The target is a bacterial phosphate-binding protein.

Target sequence: MTMTTRKRFLCLLCCGLQACAASRELAPSATSIRIKGSDTMITLVQRWAEEFMQRHPSFAVYVEGGGTAAGIAALIKGEVEISAASRPLRAVEARQLAVRHHNVGVASLVAKDGLSIYLHPGNPVRNLGLAQVRDIYLGKIKSWREVGGRDEPIVALSRSPNSGTYLYFQEHVLDGQAYGSHVISLPTTAAIVAAVEKDSTALGYGGIAYGRQLVHCSIEGVSPTVAAVRRDLYPITRYLYLYTAEKPRGAAKLFIDWVLSKEGQRLVKEVDYVPLFEVP

Starting binder sequence: MKEGEVEIKEKVTGNYYEVTAKYKSKKKLNAEKFFEELDKLGLPEDDENEPNMLVEYDEGILSLKIYLKDEEDKEKLKEFLKKFLEEQLKEEE

Co-folded model of the target and the binder:
């Protein structure tokens, strides 16, 4: 069949192809940047990618979650140029980079975050000590009455073990101890917020940017405010990184430099993370 | 900071000692040799206690931060970092 009907074929193909071609022409890409990592950072990194591409339309930035460990694994394998991480590299991860890339991974600090303890508004508790939070997640404190609340059992919520937030909390709040067997793991911070919102006996943890409808418990008498986190006064403060396998170069450097600019840091504030410096 | 100068600093961060080494050089860190020599310190190797590591580059300065829990290991690490980095910067011809 076929030699055809070039006029009809062309018209039909032009309509279909033109819709596809128009889509391609709206997003030309000469250089790609692949980013994978921390689910806690995913919204921020997506916003950075979108704004960066608006200003640099010759770049295509692809963003994938999956957790800090998964992003670092992808970086080691050469599958991405950048890993979004909510913790430093473990030494074993740095060794794997050294073997495969002849470098240790290089971190760019790009934002701060405070790790809030979320409580239901109907829970009368407003302040906990670090030791009390630890003892709740170890299972040593089992009732809200033990910390000044109602005589009700505590439902403790955590992130999954492949989360940088889970590991940070374990290392810095639990003093490296294992989470108690009673703790319920949820896959995202949003899921923790939803569960606490539905259950006045639940608590969970996550960034100060999440759960605006919930109570953010004071820790050791310090509220998890942006100012307290920026000044390292709030006891549960963490740092958010973009990792590269070596010193940033080319497209990755351009992206990271922009992230660290006033424009990039304004987006940190807009998504309710803590920028590295004051922005309007 | 001068080319070839190494600064070592420490502070307490949470439950960790933070040891920071900064140096200015255009040379890459010899990562394989670094880990070979680091392993000789006998630092904890289990996943829970293995040191965390952060490397930052800024304007020709490499900043190497290592987080560990034991004070005796901290002192070993400080001596190692100073010696290793100064030796690497002097000669690799």
């Amino acid at each position: 069949m076929t030699m055809t009907t070039r006029k009809r074929f062309l018209c039909l193909l032009c309509c279909g192809l033109q819709a596809c071609a128009a889509s391609r022409e709206l997003a030309p890409s000469a250089t790609s940047i692949r980013i994978k990592g921390s689910d806690t950072m995913i919204t921020l990194v997506q916003r950075w990618a979108e704004e960066f591409m608006q200003r640099h339309p010759s770049f295509a930035v692809y963003v994938e979650g999956g957790g800090t460990a998964a992003g670092i694994a992808a970086l080691i394998k050469g599958e991405v140029e950048i890993s979004a991480a909510s913790r430093p590299l473990r030494a074993v991860e740095a060794r794997q980079l050294a073997v495969r890339h002849h470098n240790v991974g290089v971190a760019s600090l790009v934002a701060k975050d405070g790790l809030s303890i979320y409580l239901h508004p109907g829970n009368p508790v407003r302040n906990l000590g670090l030791a009390q939070v630890r003892d709740i997640y170890l299972g040593k404190i089992k009732s809200w009455r033990e910390v000044g609340g109602r005589d009700e059992p505590i439902v403790a919520l955590s992130r999954s073990p492949n989360s940088g937030t889970y590991l940070y909390f374990q290392e810095h709040v639990l003093d490296g101890q294992a989470y108690g067997s009673h703790v319920i793991s949820l896959p995202t911070t949003a899921a923790i917020v939803a569960a606490v919102e539905k259950d006045s006996t639940a608590l969970g943890y996550g960034g100060i940017a999440y759960g605006r409808q919930l109570v953010h418990c004071s820790i050791e008498g310090v509220s998890p405010t942006v100012a307290a986190v920026r000044r390292d006064l709030y006891p549960i403060t963490r740092y958010l990184y973009l990792y590269t396998a070596e010193k940033p170069r080319g497209a990755a450097k351009l992206f990271i430099d922009w992230v660290l600019s006033k424009e990039g840091q304004r987006l940190v504030k807009e998504v309710d993370y803590v920028p590295l410096f004051e922005v309007p | 900071m001068k080319e070839g100068e190494v600064e070592i600093k420490e502070k307490v961060t949470g439950n960790y000692y933070e040891v920071t080494a900064k140096y200015k050089s255009k040379k890459k860190l010899n990562a394989e040799k670094f880990f070979e020599e680091l392993d000789k310190l006998g630092l904890p190797e289990d996943d829970e206690n293995e040191p965390n590591m952060l490397v930052e580059y800024d304007e020709g300065i490499l900043s190497l931060k290592i987080y560990l829990k034991d004070e005796e290991d901290k002192e070993k690490l400080k001596e190692f970092l100073k010696k290793f980095l100064e030796e690497q910067l002097k000669e690799e011809e």

Nothing here was measured in a laboratory: all structures and effects on binding are computed.

## Mutant 1: position 48

What does E48→H do in a binder loop?

Predicted affinity is essentially unchanged. Neither glutamate nor histidine keeps a contact with the target, which probably explains the indifference. Elsewhere, binder Y67 loses touch with target P88 at no evident cost. The starting design remains the incumbent, the best design so far.

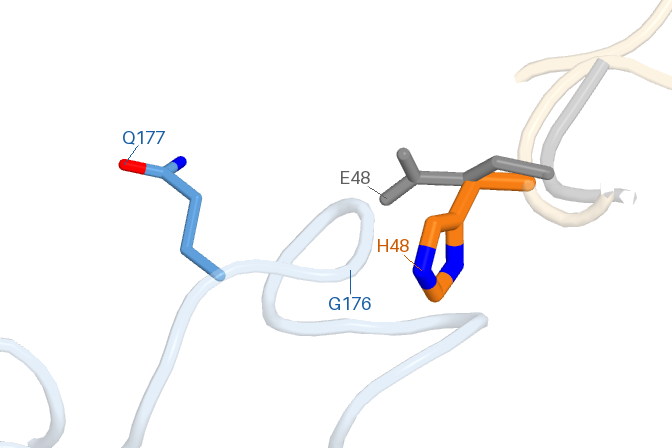
E48→H near target G176 and Q177, with the old side chain gray, the new one orange and target residues blue. These views use one predicted model apiece and draw its polar contacts as dashes; the text follows the consensus of the predictions, so the two can differ.

## Mutant 2: position 28

How does the loop mutation K28→T fare?

It is predicted to strengthen binding. The lysine only grazes target H102 and N103, whereas the shorter threonine rests against target V106 and K247. Binder K26 also gains a backbone hydrogen bond to target K247, suggesting that the loop settles more closely. This mutant becomes the incumbent.

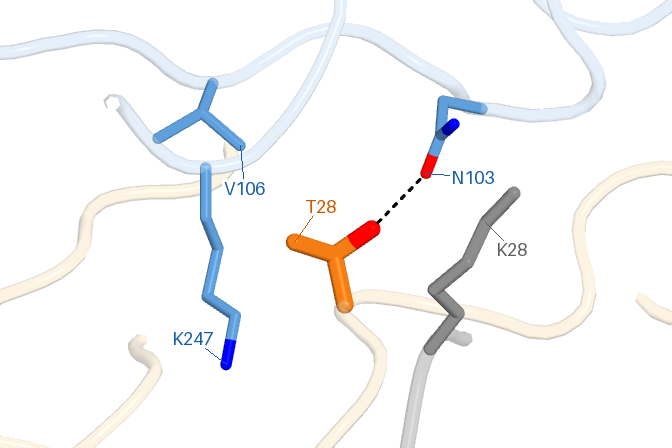
K28→T with target N103, V106 and K247, the old binder overlaid on the new pose.

## Mutant 3: positions 15, 52 and 62

What follows from N15→W + N52→W + L62→S?

Predicted affinity increases. Binder loop residue N15 hydrogen-bonds to target D175; W15 instead lies against target L130, R134 and V173 and hydrogen-bonds to the backbone of H172. An indole suits such a patch, offering a broad nonpolar face and a hydrogen-bond donor.

On binder strand 3, W52 turns the asparagine's glancing contacts into packing against target P88 and R90. Position 62, on strand 4, has no lasting target contact either way. The contacts just gained by binder K26 and T28 disappear. This comparison cannot credit any single mutation, and all three pass into the new incumbent.

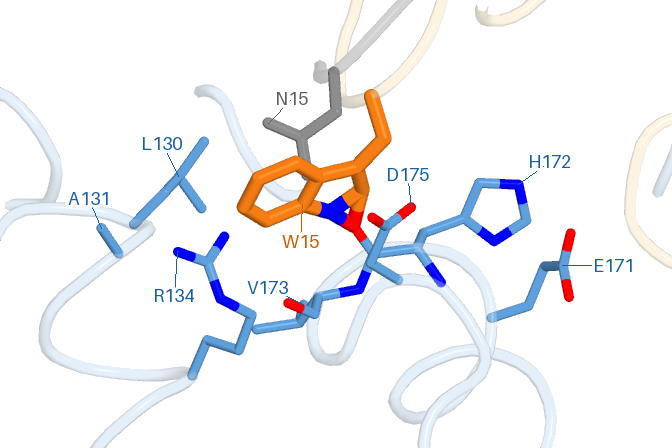
N15→W with target L130, A131, R134, E171, H172, V173 and D175.

## Mutant 4: position 39

What is the effect of D39→R in binder helix 1?

The mutation is predicted to be severely damaging. D39 forms a salt bridge with target R95, and with arginine there the binder cannot be placed reliably. The likely cause is that attraction gives way to repulsion between positive charges. D39 stays.

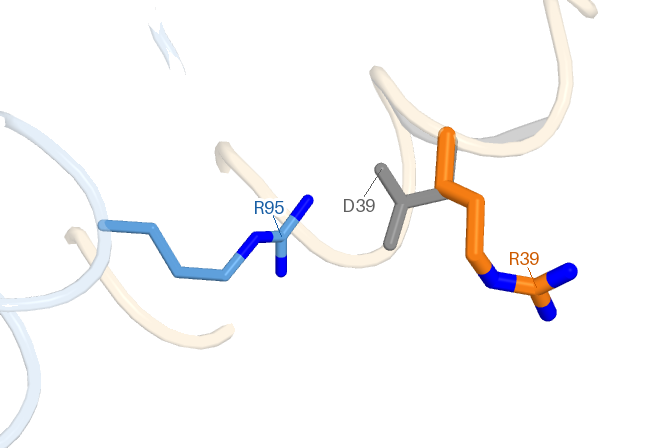
D39→R beside target R95, the mutant overlaid on the earlier design's pose.

## Mutant 5: positions 47, 54 and 56

How does D47→T + L54→K + E56→G compare with the incumbent?

It is a far poorer predicted binder, with no dependable bound arrangement. In the incumbent, loop residue D47 makes a backbone hydrogen bond to target R90. On strand 3, L54 nestles among target P88, A107 and Y241, while E56 skims target A107 and L109.

Lysine would bring charge into a nonpolar patch, and glycine could loosen the strand, but these effects cannot be separated. None of the mutations is kept.

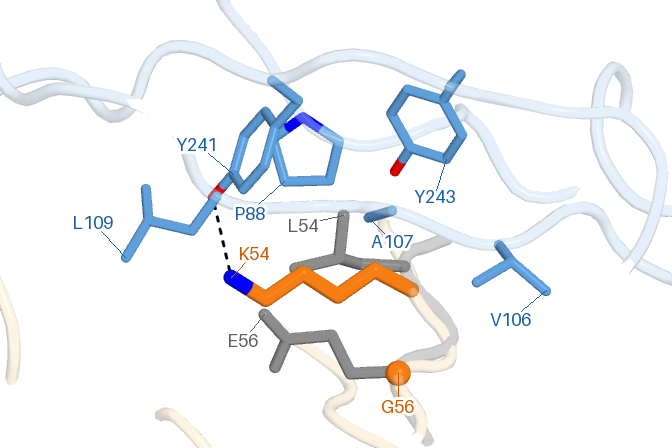
L54→K + E56→G with target P88, V106, A107, L109, Y241 and Y243.

## Mutant 6: positions 50, 56 and 57

What happens with E50→R + E56→K + Y57→L?

Predicted affinity decreases sharply. Binder loop residue E50 has a salt bridge to target R90 and a hydrogen bond to the backbone of target V92; R50 merely brushes target R90 and E171. On strand 3, K56 gains contact with target L109, and L57 meets target V106 and K247 as the tyrosine does.

Despite some new packing elsewhere, binder P51 loses its backbone bond to target A91, T28 its hydrogen bond to target N103, and W15 its contact with target R134. Positive charge near target R90 may be responsible, though no mutant isolates it. The incumbent stands.

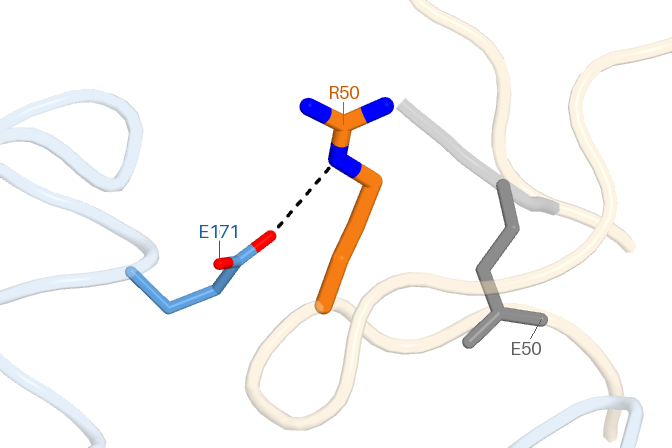
E50→R with target E171, the old binder overlaid on the new pose.

## Mutant 7: positions 16, 35 and 56

Where does Y16→S + F35→Y + E56→K lead?

The combination is computed to be highly unfavorable and yields no trustworthy pose. In the incumbent, Y16 on strand 2 hydrogen-bonds to target E171, and F35 on helix 1 sits against target A94, R95, A98 and V104. Serine may be too short to reach, and tyrosine's hydroxyl may crowd a snug, mostly nonpolar site. E56→K replaces a marginal contact but also appears in mutant 6, so it may contribute too. Nothing is carried forward.

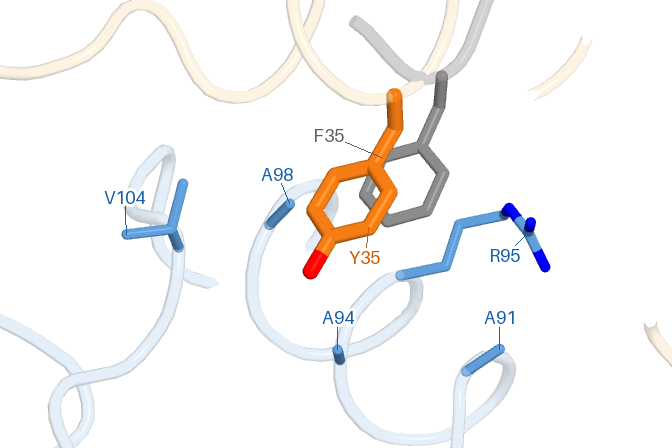
F35→Y with target A91, A94, R95, A98 and V104.

## Mutant 8: positions 50, 54 and 74

What does E50→I + L54→Y + K74→R do to binding?

It is predicted to weaken it. I50 gives up the glutamate's polar bonds and only just reaches target A91. Y54 retains target P88 and A107 but exchanges Y241 for L89, perhaps because the ring fits differently from leucine. Position 74, in binder helix 2, engages the target in neither form. Binder W15 also loses target R134 and H172 while gaining a bond to the backbone of D175. The cause remains unresolved, and the incumbent is retained.

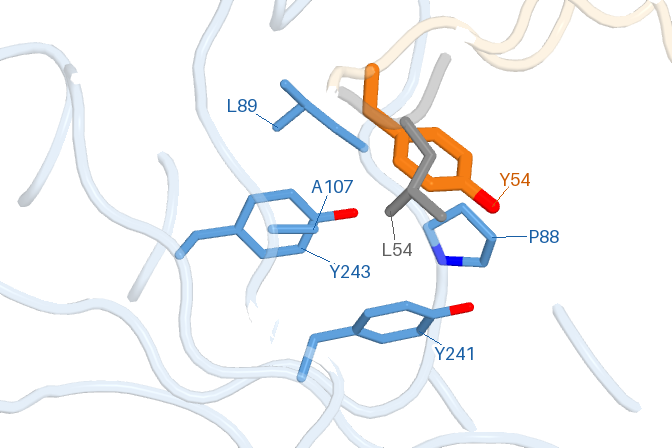
L54→Y with target P88, L89, A107, Y241 and Y243.

## Mutant 9: position 15

What happens when W15→N restores the starting residue?

Predicted affinity decreases. The packing against target L130, R134 and V173 is lost, along with the bond to the H172 backbone. Asparagine finds no stable partner, and the binder shifts. This single mutation supports a contribution from W15 to the gain in mutant 3, and the tryptophan stays.

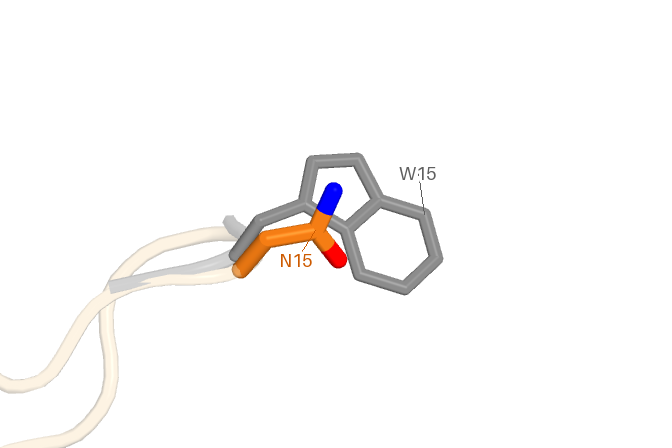
W15→N, the old binder overlaid on the new pose, with no target residue near enough to draw.

## Mutant 10: positions 35, 53 and 57

How does the binder respond to F35→E + M53→V + Y57→D?

These mutations are predicted to weaken binding greatly, leaving no convincing complex. Acids replace the rings that cover the target's A94, R95, A98 and V104 patch and its V106 and K247 patch, plausibly sacrificing nonpolar packing. Binder M53, on strand 3, pairs with target L89 through backbone atoms, which valine could in principle also do. Each mutation's share is unknown, and all are dropped.

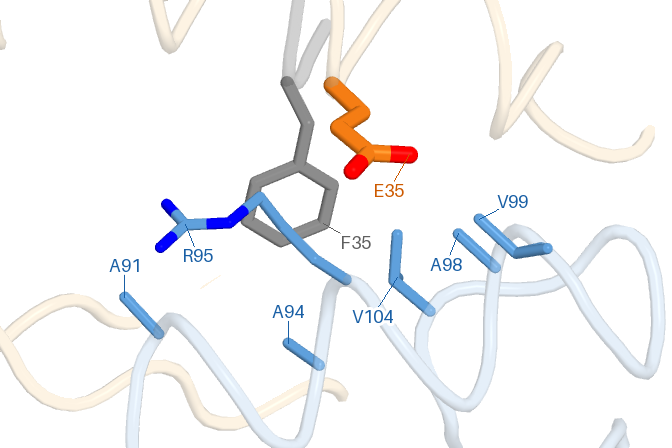
F35→E with target A91, A94, R95, A98, V99 and V104.

## Mutant 11: positions 50, 52 and 58

What comes of E50→L + W52→G + D58→E?

The set is predicted to be tolerated, with no clear gain or loss. L50 forfeits the bonds to target R90 and V92, and G52 keeps only faint contact around target P88 and R90. Position 58, on strand 3, has no steady target partner either way. Binder L54 gains target Y243, while P51 loses its backbone bond to target A91.

Neither E50 nor W52 appears essential, so losing the glutamate's bonds probably does not by itself explain mutants 6 and 8. The incumbent is unchanged.

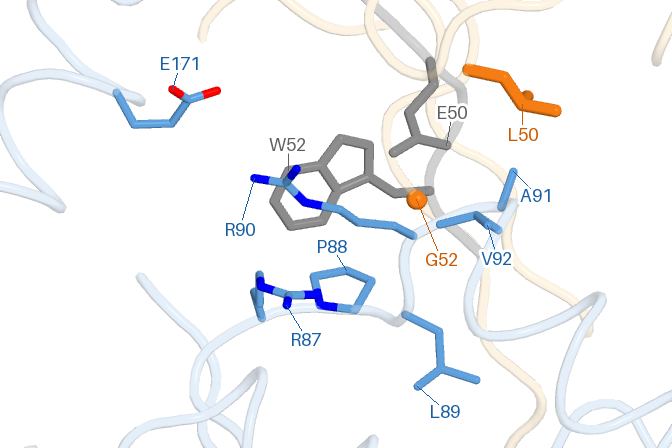
W52→G + E50→L with target R87, P88, L89, R90, A91, V92 and E171.

## Mutant 12: position 31

What does A31→L do in binder helix 1?

The result is a much poorer predicted binder whose placement is uncertain. Alanine's methyl group fits against target A98 and N103. Leucine probably needs more room than this site offers and holds the helix away. A31 is kept.

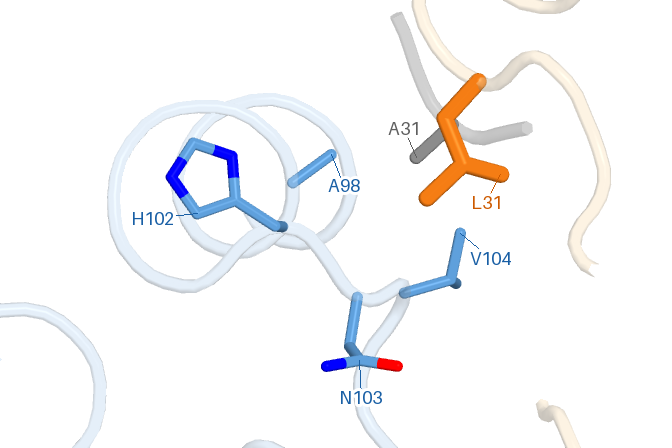
A31→L with target A98, H102, N103 and V104.

## Mutant 13: position 62

How does the reversion S62→L on binder strand 4 fare?

It is computed to be favorable. Neither residue holds a target contact, so the interface offers no explanation, though leucine might better support the binder's own fold. This mutant becomes the incumbent.

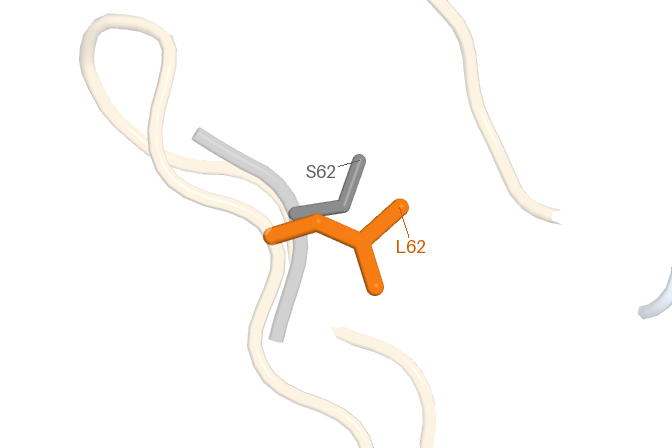
S62→L, with no target residue close enough to show.

## Mutant 14: position 67

What changes with Y67→W, also on strand 4?

Predicted affinity holds about level. Both rings lean against target P88, and the larger one finds no additional partner. The incumbent keeps Y67.

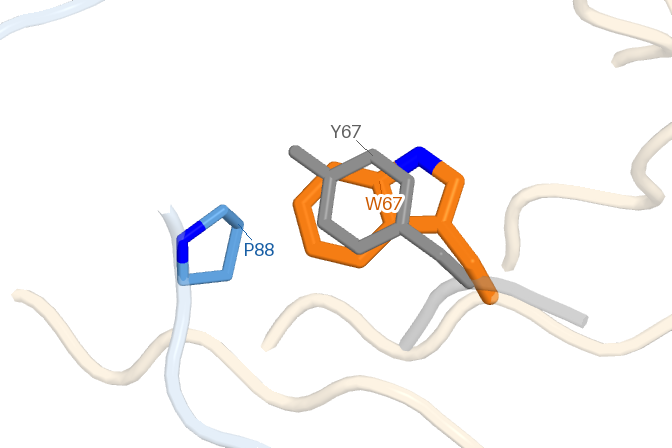
Y67→W with target P88.

## What the target wants

The best design overall is mutant 13, a far better predicted binder than the start, from which it differs by N15→W + K28→T + N52→W.

Final sequence: MKEGEVEIKEKVTGWYYEVTAKYKSKKTLNAEKFFEELDKLGLPEDDENEPWMLVEYDEGILSLKIYLKDEEDKEKLKEFLKKFLEEQLKEEE

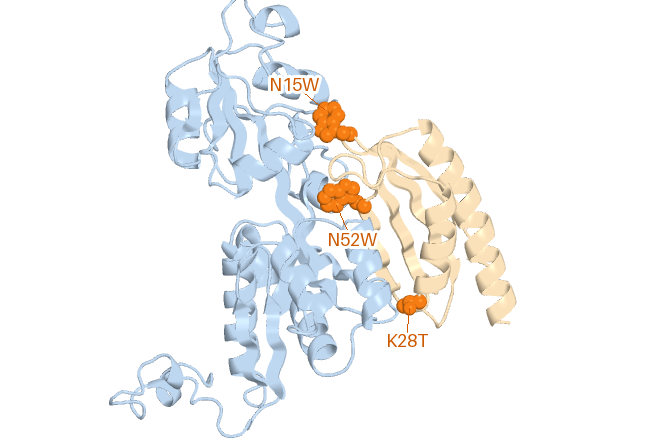
The final complex, with the target pale blue, the binder pale orange and side chains that differ from the start as orange spheres.

The predictions favor a binder that pairs its backbone with the target's: binder P51, M53 and V55 bond to target A91, L89 and A107, respectively. Beside this pairing, helix 1 does best with a small residue at 31, against target A98 and N103, and an acid at 39, facing target R95. In the loops, tryptophan is favored at 15 for the target's L130, R134 and V173 patch, and threonine over lysine at 28. Leucine is preferred to serine at 62, away from the interface.

Evidence from combined mutations, which is less certain, favors phenylalanine at binder position 35, leucine at 54 and tyrosine at 57. Positions 48 and 67 accept the substitutions tried, and 50 and 52 can give up their contacts in at least one combination.

The predictions argue against bulk at binder position 31, positive charge facing target R95 and possibly R90, and, more tentatively, charged or polar groups in the nonpolar sites filled by binder F35 and L54.